Client: The target is the beta-lactamase-inhibitor-like PepSY-like domain-containing protein from Runella.

Target sequence: MKKHILIVALIALSFQSCKSEVSYDQLPQNVKKNFTANIPDAKDVKWEENADYYFAHFTENGEKGIALFYKADGNWVETEKALSLNDLTPLQKESLIKRGQIRQLKELKKNDSTDVIKVEVSK

Starting minibinder: ELELPEEDLKEVDPTADGFLDYLKAAYPDADSISVFEIYDTDDPNSISYLFIAVKDGEQYVLGAYDKDGNLILQ

Co-folded model of the target and the binder:
Amino acid sequence: MKKHILIVALIALSFQSCKSEVSYDQLPQNVKKNFTANIPDAKDVKWEENADYYFAHFTENGEKGIALFYKADGNWVETEKALSLNDLTPLQKESLIKRGQIRQLKELKKNDSTDVIKVEVSK
Amino acid sequence: ELELPEEDLKEVDPTADGFLDYLKAAYPDADSISVFEIYDTDDPNSISYLFIAVKDGEQYVLGAYDKDGNLILQ
Repeated sequence: MKKHILIVALIALSFQSCKSEVSYDQLPQNVKKNFTANIPDAKDVKWEENADYYFAHFTENGEKGIALFYKADGNWVETEKALSLNDLTPLQKESLIKRGQIRQLKELKKNDSTDVIKVEVSK
Repeated sequence: ELELPEEDLKEVDPTADGFLDYLKAAYPDADSISVFEIYDTDDPNSISYLFIAVKDGEQYVLGAYDKDGNLILQ
């Protein structure tokens, strides 16, 4: 099979790794700078790390999100943030409900690719 | 030709941006292409992808594909 479409959030893969809490003071300065640049209105921020990444858990405009940064250079990797049904156009919603009942919506923004809307459905 | 690549040089690519870049090249007049990753919580093998283009305020479904790149009709 040749045609593979694999759009995988690194944040989702991280659920299988051990993560440790990290204080803000322990973060590299480049990570701090890049976080502020990418999520300037973030509130209630908590930091974690694993072997390869720093994770920022935040709230922005009432929506929860997670941002990922490389430990190696501090560069932003991706951000995943919750969406509501009101963020979809009527055609987008119509097209998605053909797959099931929409249970969760998240926007995935990646440094090196187009934004992806992740849709969780049931039944 | 609007055919997705039949051969991927990478086996499982978490950055399958090549497909999206291909679609952008195939539909150069589109203002944007939205990608939806759709997952049924009761079936972990159900992941599929829906692509919707916008051109001049009109939306066009470009296609829906499963995780292996097979076209899902409907």

Consultant: All structures and binding outcomes here are predicted by computation rather than measured.

Client: What does E7D/V35F/G69S/N70L do? The binder's Val35 and Gly69 make backbone hydrogen bonds with target Ile117 and Lys3, respectively; Glu7 and Asn70 have no lasting contact.

Consultant: Predicted binding is weaker. Phe35 adds contact with target Ile7 and Val116, but the binder repositions, Ser69 loses the bond to Lys3, and binder Phe36 leaves target Val119. Those losses may outweigh the gain.

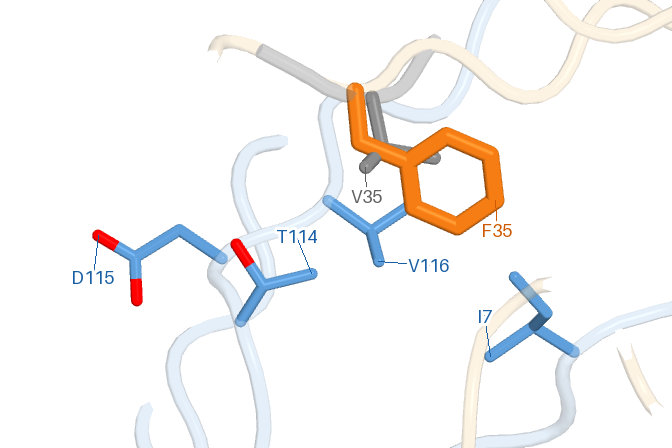
V35F near target Ile7 and Val116, with the old side chain gray, the new one orange and target residues blue. Here and below, any dashes link polar atoms that lie close in one sampled model; a bond that most other predictions lack is treated as absent in the text.

Client: And D17E/T41R? Asp17 grazes target Asp112 and Ser113, while Thr41 rests against target Glu120 and bonds to the Val121 backbone.

Consultant: Predicted affinity increases, making this the current lead. In an adjusted pose, Arg41 keeps the backbone bond, forms a salt bridge with target Glu120 and reaches Ser122 and the like-charged Arg103. Binder Tyr39 also meets Glu120. The broader contact may help, though Glu17's share is unknown.

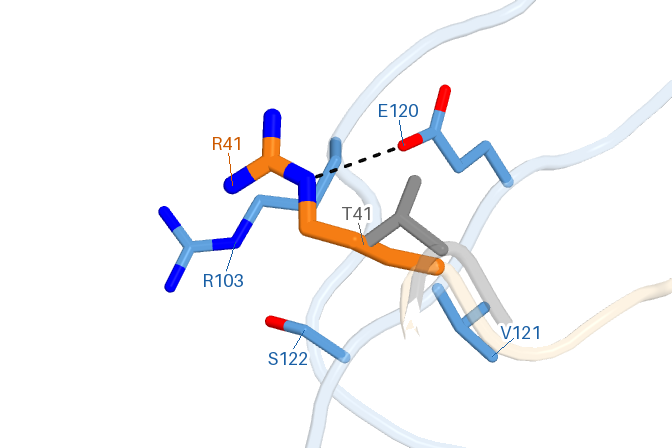
T41R with target Arg103, Glu120 and Ser122.

Client: What about S34T/L50Y? Ser34 brushes target Gln92, and Leu50 sits against target Ser95 and Leu96.

Consultant: This is a poorer predicted binder. Thr34 reaches target Ile117, but Tyr50 loses Leu96. A larger, more polar ring may fit that helix less well than leucine.

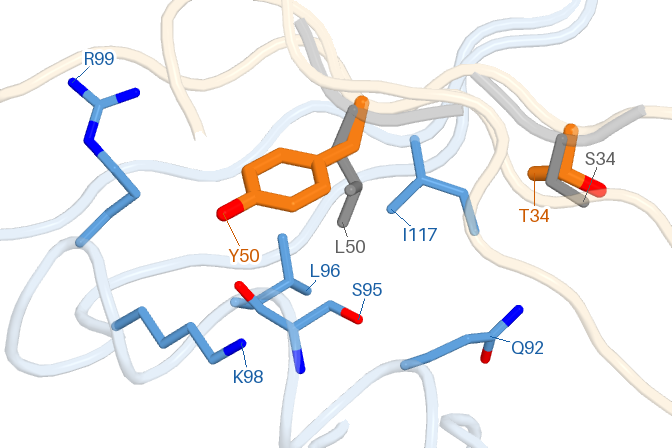
S34T/L50Y near target Ser95, Leu96 and Ile117.

Client: How about D13N/A16G/F36Y/D40W? Asp13 is free, Ala16 touches target Ile7, and Asp40 skims the target's C-terminus. Phe36 nestles among target Gln92, Leu96, Ile117 and Val119.

Consultant: It is predicted to bind much more weakly. Tyr36 hydrogen-bonds to target Gln92 but loses Val119, and as the binder moves, its Ile38 and Leu50 leave target Leu96. New contacts from Asn13 and Trp40 apparently cannot offset the disturbed hydrophobic cluster.

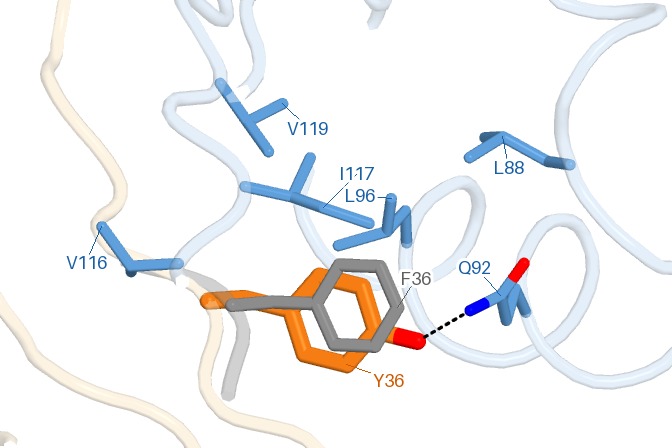
F36Y among target Gln92, Leu96, Ile117 and Val119.

Client: And A16D/E17D/R41S/Q74E? Ala16 contacts target Ile7 and Arg41 pairs with target Glu120; Glu17 and Gln74 make only glancing contact.

Consultant: Predicted affinity decreases. Ser41 still bonds to target Val121 but lacks the salt bridge, Asp16 gives up Ile7, and binder Phe36 loses target Val119. A charge beside the target's hydrophobic N-terminal stretch could be part of the cost.

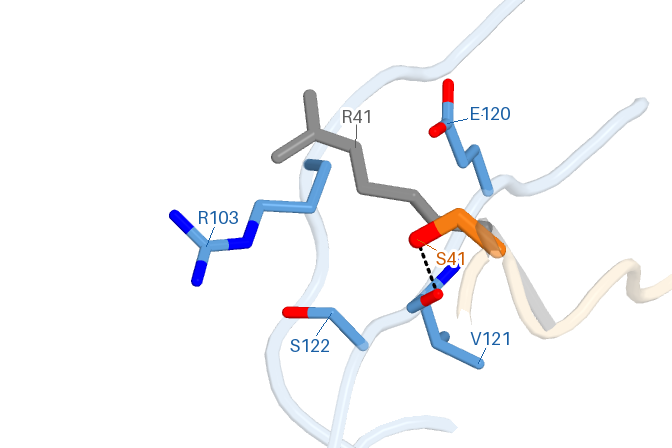
R41S beside target Glu120 and Val121.

Client: What happens with E37D/I38L? Glu37 touches target Ile7 and makes backbone bonds with Ile117 and Val119. Ile38 lies against target Leu96, Arg99, Val119 and Val121.

Consultant: Predicted binding is far weaker, and no reliable arrangement of the complex emerges. Both substitutions look mild, but aspartate and leucine favor strands less than the residues they replace, which may undermine the pairing with the target's strand.

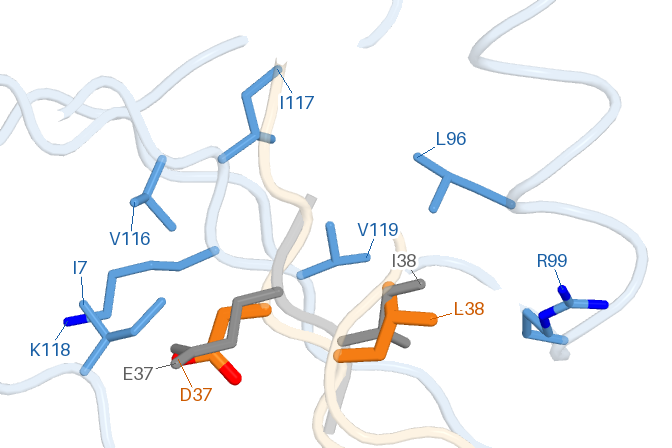
E37D/I38L near target Leu96, Ile117 and Val119.

Client: And that pair within E37D/I38L/Q59M/A64M? Gln59 hydrogen-bonds to target Thr89, and Ala64 just reaches target Arg99.

Consultant: It also underperforms badly in silico, again without a dependable pose. The methionines offer no rescue, and the shared pair is the likely cause.

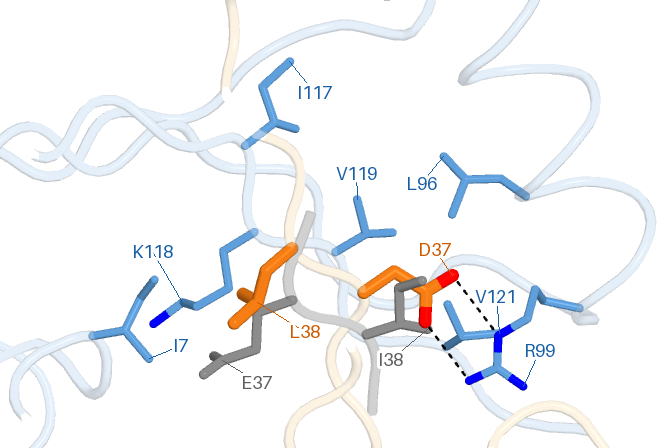
E37D/I38L with target Arg99, Val119 and Val121.

Client: What of E17S/R41I? Glu17 grazes target Ile5 and Thr114, and Arg41 bridges to target Glu120.

Consultant: Predicted binding is about unchanged, so the lead stays. Ile41 keeps the backbone bond to target Val121 and touches Ser122, while Ser17 remains peripheral. The salt bridge therefore seems dispensable; isoleucine's preference for strands may compensate.

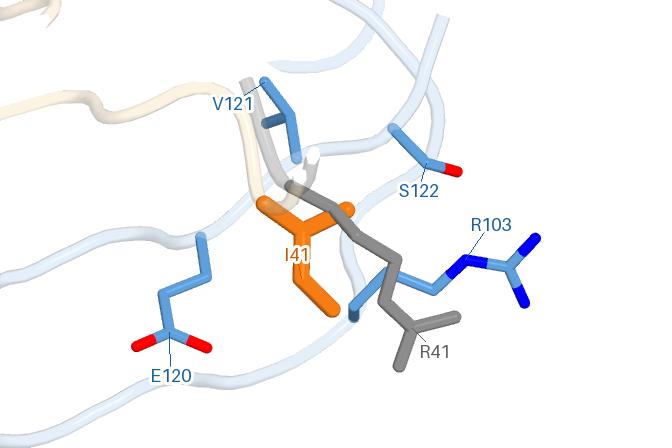
R41I near target Glu120, Val121 and Ser122.

Client: Take E17A/S34Y/F36L/I38K. Glu17 and Ser34 contact the target only lightly, while Phe36 and Ile38 both cover target Leu96 and Val119.

Consultant: This is a far poorer predicted binder, with no trustworthy placement. Shrinking the aromatic and putting a charge into the hydrophobic patch, near target Arg99, are plausible causes.

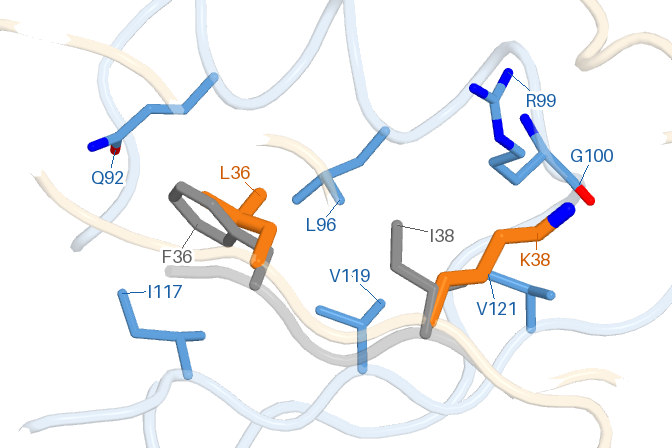
F36L/I38K laid onto the lead's pose, near target Leu96, Arg99 and Val119.

Client: How does A26V/D40Y/R41S/Q59I fare? Ala26 is off the interface and Asp40 at its rim. Arg41 pairs with target Glu120, and Gln59 bonds to target Thr89.

Consultant: It is predicted to bind more weakly. Tyr40 meets target Val121 and Ser41 hydrogen-bonds to Glu120, but Ile59 trades Thr89 for Leu91. The binder moves and its Leu50 leaves target Ser95 and Leu96, suggesting a looser hold on that helix.

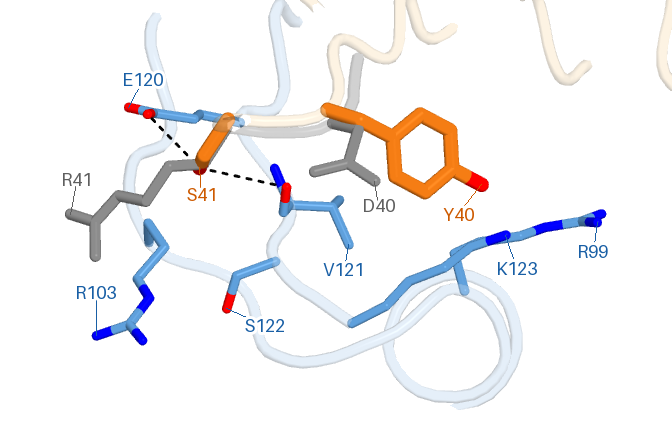
D40Y/R41S near target Glu120, Val121 and Ser122.

Client: And V35L/Q59A? Val35 touches target Val116 and bonds to Ile117; Gln59 bonds to target Thr89.

Consultant: It underperforms in silico. Leu35 preserves valine's contacts, but Ala59 exchanges the hydrogen bond for contact with target Leu91. Binder Leu50 again comes off the helix in an altered pose, so glutamine may help anchor that side.

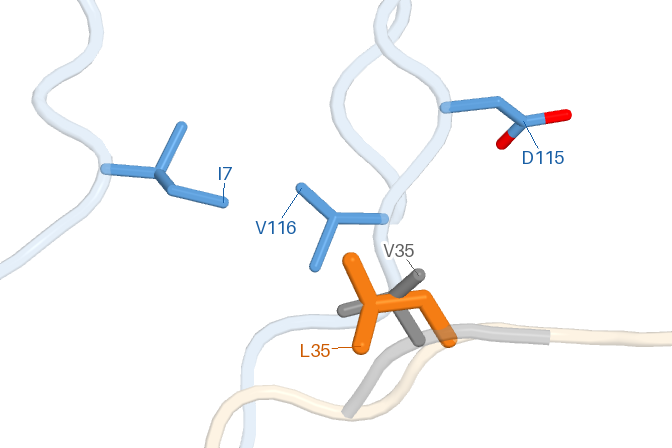
V35L beside target Ile7 and Val116.

Client: What about D8V/A16L/S34L/S46D? Asp8 and Ser46 have no regular partner, Ala16 touches target Ile7, and Ser34 brushes target Gln92.

Consultant: It is predicted to bind more tightly and becomes the current lead. Leu16 settles against target Ile5, Asp46 forms a salt bridge with target Lys123, and binder Gln59 adds a hydrogen bond to target Gln92. Val8 and Leu34 add little contact. The gain may come from securing the edges while leaving the center intact, though no substitution is isolated.

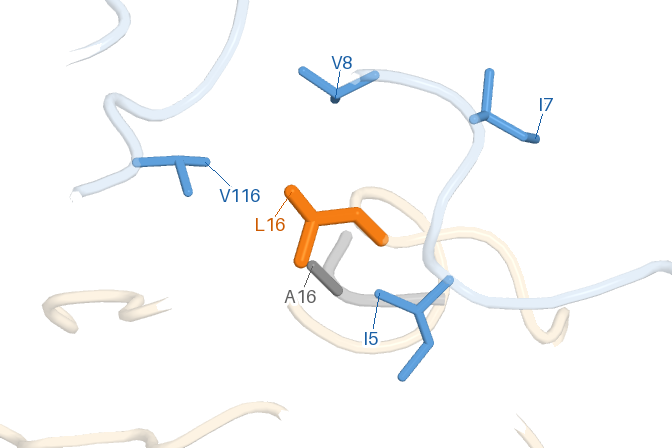
A16L near target Ile5 and Ile7.

Client: And V35P/A64L? Val35 contacts target Val116 and Ile117, while Ala64 skims target Arg99.

Consultant: Predicted affinity holds roughly steady, and the lead is retained. Pro35 keeps the backbone bond to target Ile117, presumably through its carbonyl, and adds Thr114. Leu64 meets target Arg99, which also pairs with binder Asp46. The contacts don't explain why these additions bring no gain.

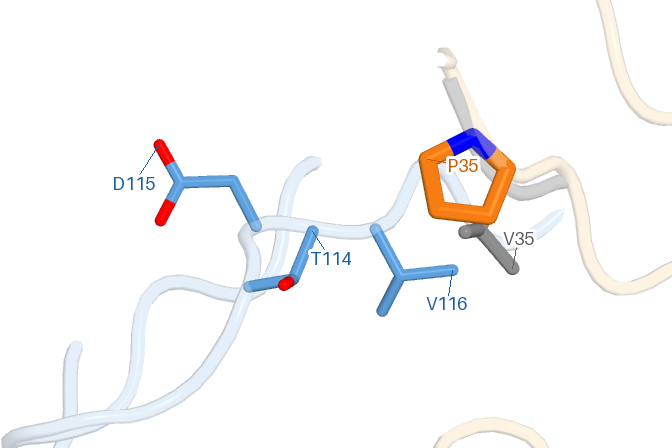
V35P beside target Thr114 and Val116.

Client: What does P14E/T15M/I38T/Q59A do? Pro14 touches target Lys3 and Thr15 grazes His4. Ile38 covers target Leu96 and its neighbors, and Gln59 bonds to target Thr89 and Gln92.

Consultant: Predicted affinity decreases sharply. Met15 takes up target Lys3 as Glu14 lets go, but Thr38 no longer reaches Leu96 and Ala59 loses its hydrogen bonds. Threonine suits strands, so the trouble at 38 may be its smaller, more polar side chain.

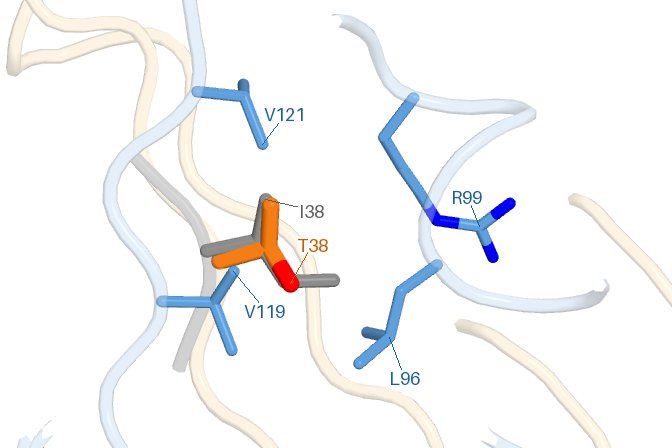
I38T among target Leu96, Arg99, Val119 and Val121.

Client: How about V35R/Y49G/A64Q/D68E? Val35 rests on target Val116 and Tyr49 on target Ile5. Ala64 lies near target Arg99, and Asp68 is free.

Consultant: Predicted binding is weaker. Arg35 adds target Ile7 and Gln64 hydrogen-bonds to Arg99, but Gly49 loses Ile5 and the binder sits differently. Glycine removes a large contact surface and may also loosen the binder's own sheet.

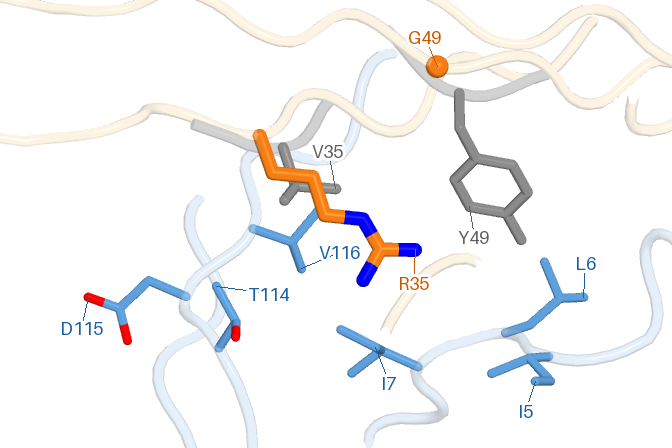
V35R/Y49G near target Ile5, Ile7 and Val116.

Client: And F36L/I38M? Phe36 spans target Gln92, Leu96, Ile117 and Val119; Ile38 spans target Leu96, Arg99, Val119 and Val121.

Consultant: It underperforms heavily in silico. Leu36 loses target Val119, Met38 loses Val121, and binder Leu50 and Ile52 part from the target helix. Both replacements are hydrophobic, so shape probably matters too.

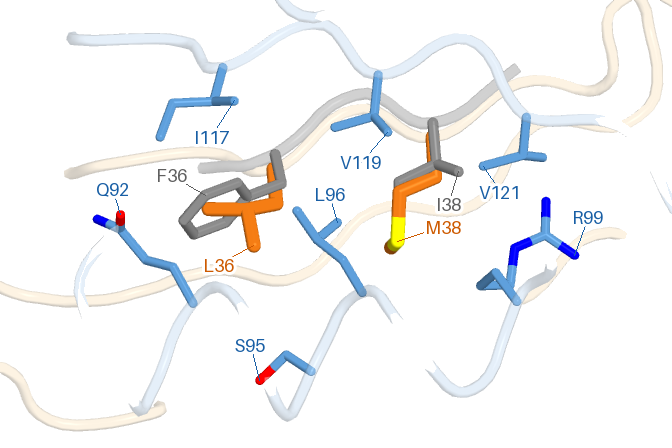
F36L/I38M near target Leu96, Val119 and Val121.

Client: Which design is best overall?

Consultant: The best predicted binder carries D17E/T41R plus D8V/A16L/S34L/S46D, and its modelled interface is confident.

Final sequence: ELELPEEVLKEVDPTLEGFLDYLKAAYPDADSILVFEIYDRDDPNDISYLFIAVKDGEQYVLGAYDKDGNLILQ

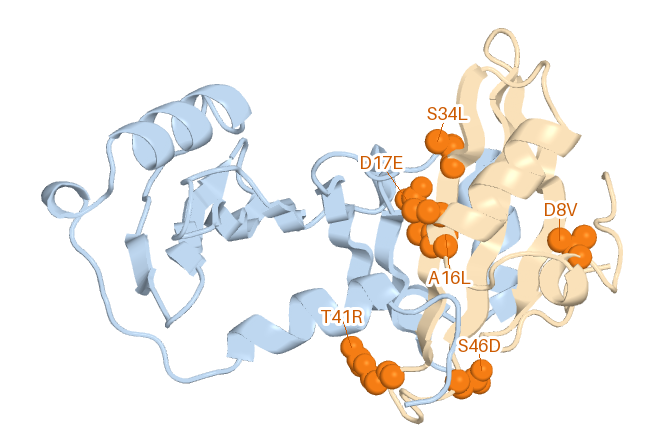
The final complex, with the target pale blue, the binder pale orange and side chains that differ from the start as orange spheres.

Client: So what does this target want from a binder?

Consultant: The predictions favor a binder strand, running from Val35 toward Arg41, that pairs backbone to backbone with target Ile117, Val119 and Val121. On the binder, they favor phenylalanine at 36, isoleucine at 38 and leucine at 50 around target Leu96, with glutamine at 59 bonding to target Thr89 and Gln92. Every design altering those positions is predicted to be weaker, although always with other substitutions present.

At the edges, they favor hydrophobic bulk at binder 16 and 49 against target Ile5, and an acid at 46 near target Lys123. Binder position 41 accepts arginine or isoleucine, and 35 accepts valine or proline.

They argue against reshaping or adding polarity to the hydrophobic cluster, even with conservative substitutions, against placing poor strand formers at binder 37 and 38, and against gaining peripheral contacts at the expense of target Leu96 or Val119.